# A nanobody against a MarR family regulator

A histidine sits in a loop at the edge of this site, its ring able to offer either a hydrogen bond or a flat surface to lean on. Beside it lie strands bearing hydrophobic side chains, and beyond them a helix rich in charge. The target is a MarR family transcriptional regulator from Gammaproteobacteria, and the binder is a nanobody of 120 residues.

Target sequence: MVAIRQITRGIDLYSKKMSKDFGLTSPQLMLMRTIQRDNHVTIRQLSEKTNMSQATATIILDRLEARGRVVRIRNQQDKRKVHALLTESGQQMLAQEPSILQPGFLEQFQALEIWEQNLILSSLQRLSSMMNTQD

Starting nanobody: QVQLQESGGGLVQAGGSLRLSCAASGSTSSIRVMGWYRQAPGKEREQVAGISSSGSTYYADSVKGRFTISRDNDTVYLQMNSLKPEDTAVYYCAALAAYKDDTEAVYRYWGQGTQVTVSS

Structure prediction before any mutation:
């Protein structure tokens, strides 16, 4: 429990710094990276891939759209199908390589031997599965 | 093709108010976001406010509580209250448009800009 609390605190502290330095929240960054990675992503697909409700994803997309980071396009034949696209501004923001985690963390993790990387990833995946049992 | 025409700039004393207007014409049905940017001498252009077609708004921290963006059809307004000398800049109207059938690209259009000068 102490280790989990220490990890959560580290993420929270860095999230505050990222918001101050880049003007982005972690959910905003997650949505923008998902849109960048996956072409023609719908709001349903975004909510599934980022593990948030469609209502939450819509609220975040509204803020990103008004800020000019994304746009939503409604399908002319089926107005229920809405896709998200990154704008030029959104692409430029992601090119600055903001991260959910502290910059030095990835370097330290990549410097570990493969077996240790796998041990950490496996442990985190198991913990994540235990915490996300709401289906 | 979208054309943007601004109006409403001028000189005002600190603490005063101005209202900027921007009328869009052309392919306005493709506009997804309209908003205002500003550029002070020697600085980079920055977004001041934005409004999506769904009515969601954005404001830069430096103007929150003082500026209000609104939209009526193809015209966007920026009500600027409690103006400060730091608000002095050329204000540009901008529109972001997306055309599903031709490309999946987003196009940005700019107005000519209107000068706002806030004297102390």

Residues are numbered sequentially along each chain, with no antibody scheme. Every structure and outcome here is computed, and nothing has been measured. Each variant is built on the best design so far and compared with it.

## The helix and the histidine loop

Q: The binder's S52, in CDR2, rests against target E65, while its E104, in CDR3, hydrogen-bonds to target H40. Is the variant with S52->R and E104->Q predicted to be the better binder?

A: No, it is predicted to be far worse. The model finds no reliable placement, so there are no new contacts to read. Arginine may be too long for this spot, despite the acidic neighbors, but either swap could be responsible.

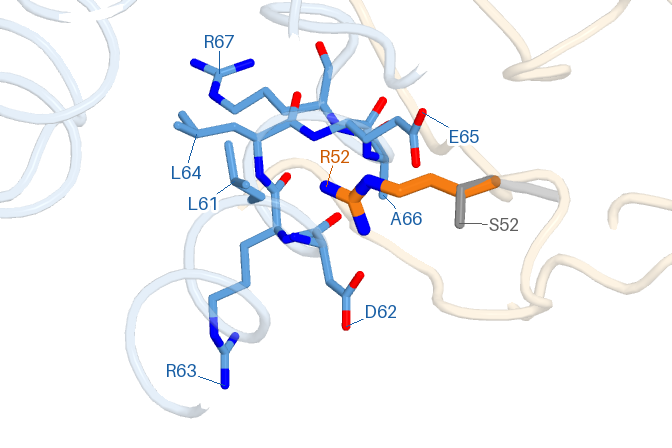
S52->R, laid onto the earlier design's pose near target D62, E65 and A66, with the old side chain gray, the new one orange and target residues blue. Throughout, dashed lines are the polar contacts of just the one model drawn; some don't hold up in repeat predictions, and the text doesn't count them.

Q: Binder E104 still has its hydrogen bond to H40. What does E104->Y alone do to the predicted strength of the complex?

A: It strengthens it, and Y104 is carried forward. The hydrogen bond goes, but the ring lies against target H40, I73 and L85. Elsewhere, binder S53 gains hydrogen bonds to E65, and binder L96 reaches T87. This partly hydrophobic patch probably suits a ring better than a carboxylate.

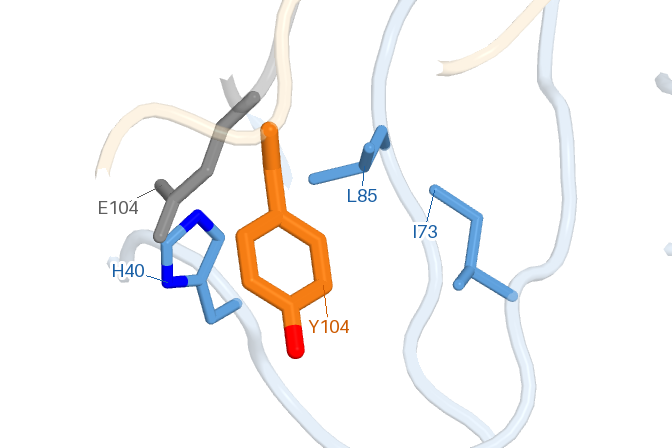
E104->Y with target H40, I73 and L85.

Q: Binder R32, in CDR1, leans on target V71, and Y104 covers H40, I73 and L85. Following R32->Y and Y104->R, how is the binder expected to compare with the best design so far?

A: It is predicted to bind far worse. Y32 touches V71 and I73, but R104 only grazes H40. Binder S52 also loses contact with A66, and S53 loses its bonds to E65. Uncovering the hydrophobic patch is a plausible cause, though Y32 may share the blame.

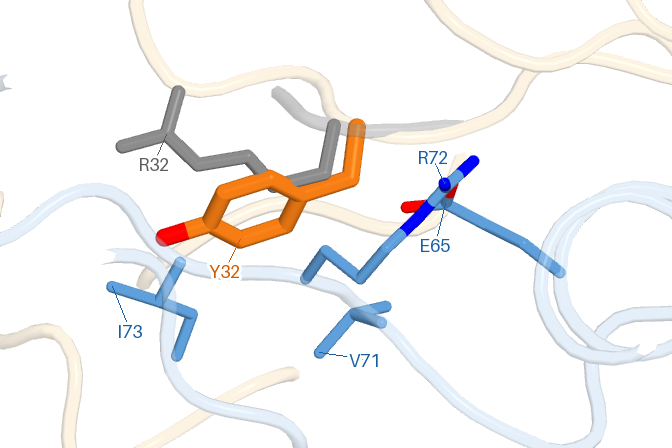
R32->Y with target E65, V71, R72 and I73.

## CDR2 on the helix, CDR3 on the strands

Q: In the binder's CDR2, G50 just brushes target A66, and Y58 lies over A66 and R67. Quick check on G50->L with Y58->Q: predicted gain, loss or wash?

A: A large loss, with no trustworthy model of the complex. Leucine may crowd the helix, glutamine may cover it poorly, or both.

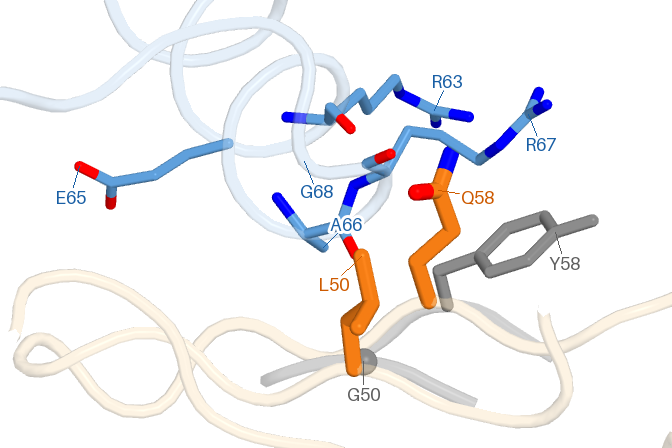
G50->L and Y58->Q, laid onto the earlier design's pose near target E65, A66 and R67.

Q: In the binder's CDR3, L96 contacts target G68, V71 and T87, and K100 contacts I73. Is the variant with L96->I and K100->Y predicted to bind better?

A: Yes, predicted better, and both swaps are kept alongside Y104. I96 has the same partners as the leucine, while Y100 touches Q76 as well as I73. A closer fit at 96 or the removal of a charge beside I73 could help, but this variant cannot separate them.

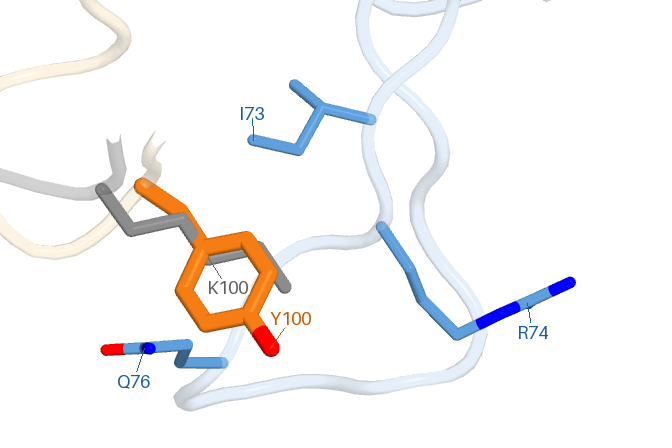
K100->Y with target I73, R74 and Q76.

Q: Binder T57, in CDR2, hardly reaches target A66, while Y58 spans A66 and R67. What do T57->W and Y58->L do to the modelled strength of the complex?

A: They weaken it greatly. W57, for all its size, still only skims A66, and L58 retains R67 alone. Leucine may be a poor substitute for a flat ring on this helix, although the tryptophan could also be costly.

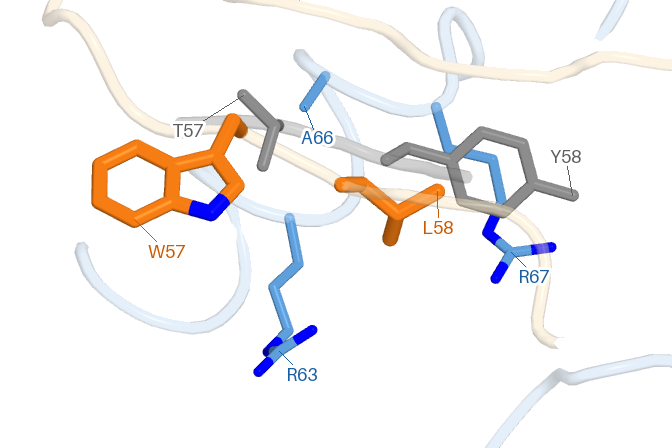
T57->W and Y58->L with target R63, A66 and R67.

## CDR3 and the surrounding loops

Q: Binder D101 has no lasting contact with the target, whereas Y104 now touches H40, I73, H83 and L85. Following D101->N and Y104->H, how does predicted binding compare?

A: It is comparable, and neither swap is kept. N101 stays free, and H104 contacts only H40. So the tyrosine's wider reach seems dispensable in this variant. Perhaps a smaller ring is enough, unless N101 hides a cost.

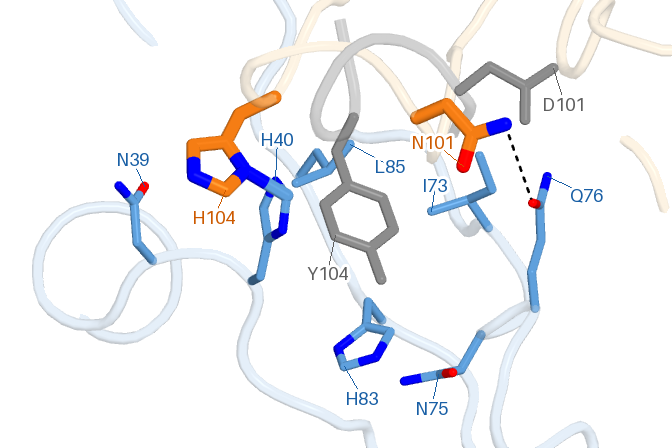
D101->N and Y104->H with target H40, I73, H83 and L85.

Q: Binder R108, late in CDR3, makes glancing contact with target G68 and S89. Is R108->N a predicted gain, loss or wash?

A: A wash, so R108 stays. N108 forms a hydrogen bond to target E88. At an exposed rim, such a bond probably just replaces one to water.

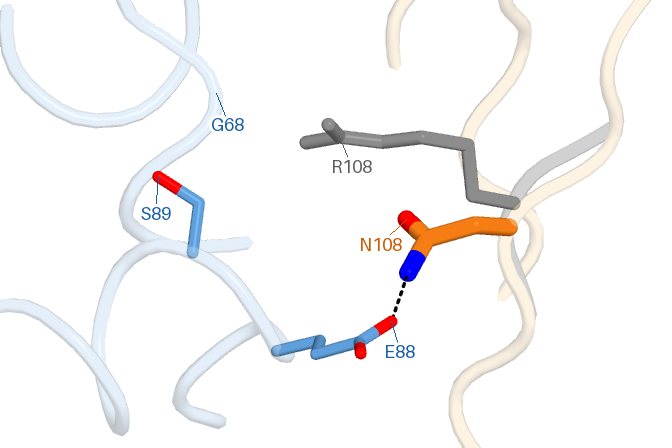
R108->N with target G68, E88 and S89.

Q: Binder Y100 rests on target I73 and Q76. Is the Y100->S variant predicted to be the better binder?

A: No, predicted comparable, and Y100 remains. Serine touches the same residues, and binder Y104 gains a hydrogen bond to target N75. The ring at 100 therefore looks optional. The earlier gain may owe more to losing the lysine, or to I96.

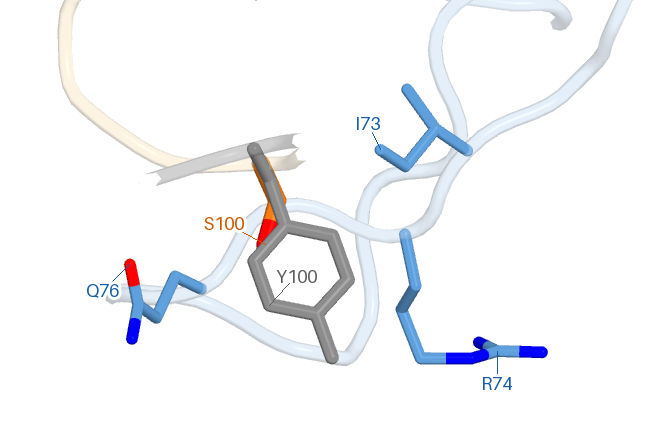
Y100->S with target I73, R74 and Q76.

## Around the target's D62 and V71

Q: Binder S54, in CDR2, hydrogen-bonds to D62 on the target helix. What does S54->G do to predicted binding strength?

A: Nothing notable, and the serine stays. Glycine loses the bond and scarcely meets D62. Binder S56 also bonds to that aspartate, which may make S54 redundant.

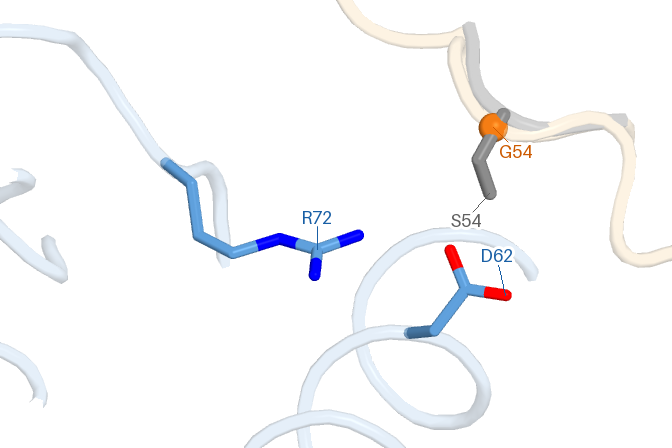
S54->G with target D62 and R72.

Q: Binder S56 has that hydrogen bond to D62, and I96 sits against G68, V71 and T87. Following S56->H and I96->F, how is the variant expected to bind?

A: Comparably, so neither swap is adopted. H56 trades the bond for contact with target D62 and R63, while F96 keeps G68 and T87 but leaves V71. Both positions seem to accept a ring, though opposing effects could be cancelling.

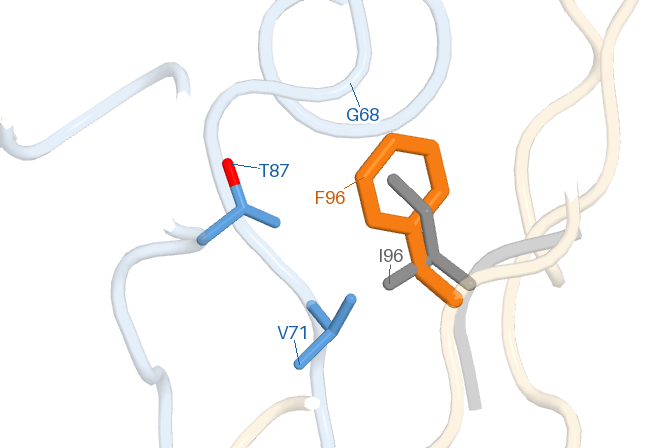
I96->F with target G68, V71 and T87.

Q: Binder Y99, in CDR3, only grazes target I73. What is the prediction for Y99->R: gain, loss or wash?

A: A wash, and Y99 stays. Arginine is just as distant from I73, although binder Y100 picks up a hydrogen bond to target Q77. Position 99 probably faces mostly solvent, where either side chain is comfortable.

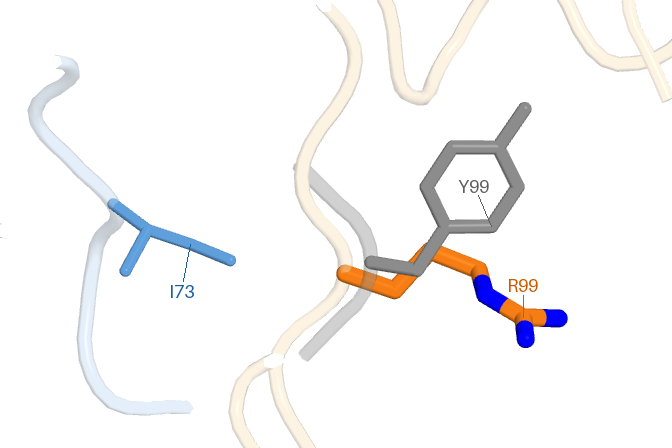
Y99->R with target I73.

## The target's A66 and its neighbors

Q: Binder Y58 covers target A66 and R67, and D101 has no steady partner. Is the variant with Y58->K and D101->E predicted to bind better?

A: No, predicted far worse. K58 still touches both residues, E101 remains free, and binder Y104 even gains a hydrogen bond to target H83. The contacts alone do not explain the drop. Lysine may be repelled by R67, whereas a tyrosine ring can stack with arginine. Since D101->E is a mild swap away from the target, position 58 is the likelier cause.

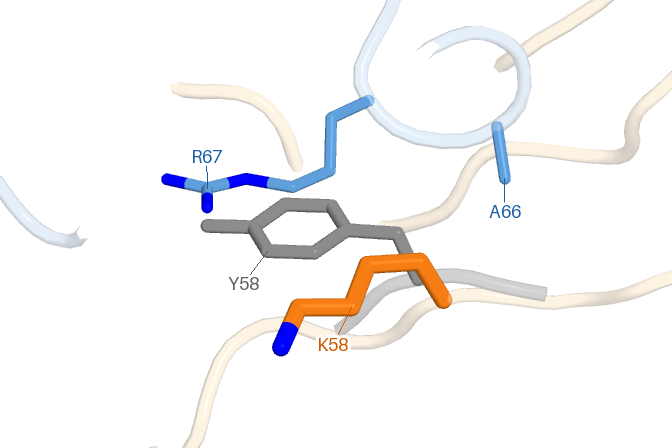
Y58->K with target A66 and R67.

Q: Binder G50 lies just within reach of target A66. What does G50->E alone do to the predicted strength of the complex?

A: It weakens it severely, and the model can no longer place the binder with confidence. This time the swap is isolated. Glutamate here and leucine earlier differ in chemistry but both add bulk, which suggests there is little room against the helix.

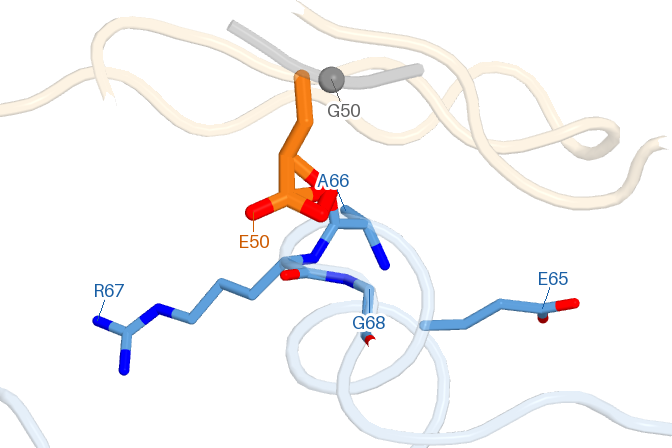
G50->E with target E65, A66, R67 and G68.

Q: Binder I51, in CDR2, brushes target A66, and I96 contacts G68, V71 and T87. Following I51->M and I96->M, how does expected binding compare with the best design so far?

A: It is about the same, and both isoleucines stay. M51 remains marginal, and M96, like the phenylalanine, touches G68 and T87 without V71. Position 96 appears to accept several hydrophobic shapes.

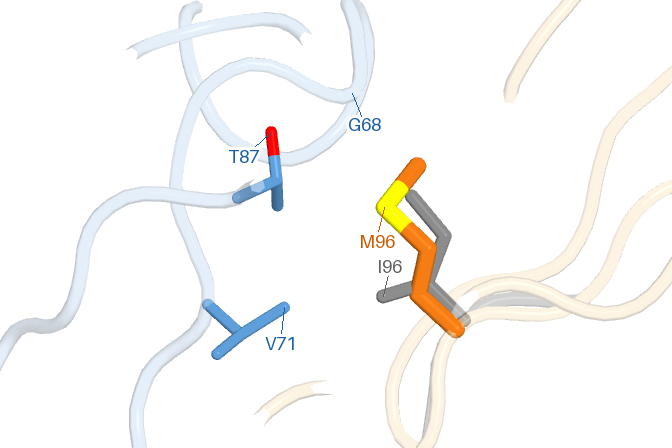
I96->M with target G68, V71 and T87.

Q: Binder V33, in CDR1, presses against target E65, and R108 skims G68 and S89. Are V33->A and R108->T a predicted gain, loss or wash?

A: A gain, and both swaps are kept. A33 now hardly meets E65, and T108 has no steady partner, so added contact at these positions cannot be the reason. Alanine may leave E65 more room. The earlier R108->N result suggests that losing the arginine is not enough, but neither of these swaps is tested alone.

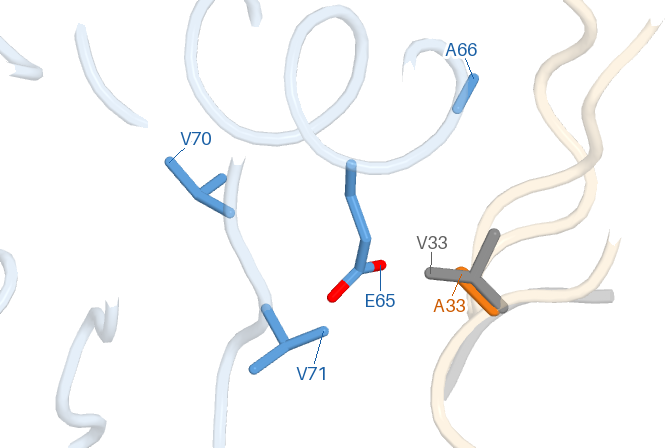
V33->A with target E65, A66, V70 and V71.

## The whole interface

The best design overall carries V33->A, L96->I, K100->Y, E104->Y and R108->T. It is predicted to bind far better than the start, and its interface is modelled with confidence.

Final nanobody: QVQLQESGGGLVQAGGSLRLSCAASGSTSSIRAMGWYRQAPGKEREQVAGISSSGSTYYADSVKGRFTISRDNDTVYLQMNSLKPEDTAVYYCAAIAAYYDDTYAVYTYWGQGTQVTVSS

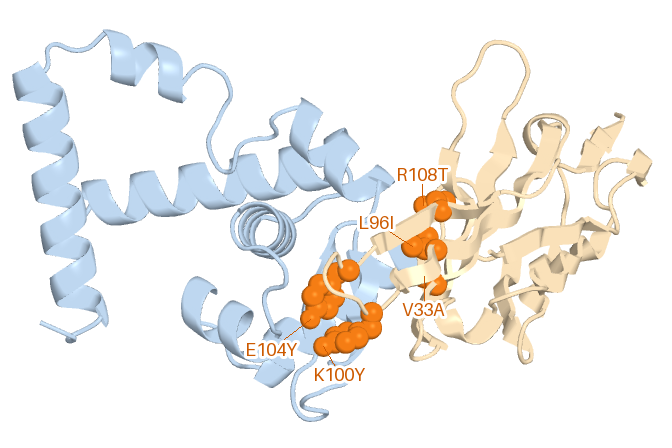
The final complex, with the target pale blue, the binder pale orange and side chains that differ from the start as orange spheres.

On the target's strands, the predictions favor hydrophobic cover. Binder Y104 lies across H40, I73, H83 and L85 and is the only improvement traced to a single swap, though histidine appears tolerable there. Binder I96 and V106 flank V71 and T87, with R32 also against V71 and A98 against I73. Position 96 accepts varied hydrophobic side chains, and position 100 does about as well with serine as with tyrosine.

On the helix, the predictions favor small residues and a tyrosine. Binder serines 52, 53, 54 and 56 hydrogen-bond to target D62 or E65, though those at 54 and 56 seem individually replaceable. Framework Q47 bonds to R67 and the backbone of A66, and Y58 covers both. Every variant lacking Y58 is predicted to be far worse, although each carries a second swap.

The predictions argue against bulk at binder position 50 and, less certainly, against arginine at 52 or 104 and lysine at 58. They offer little reward for extra hydrogen bonds at the rim.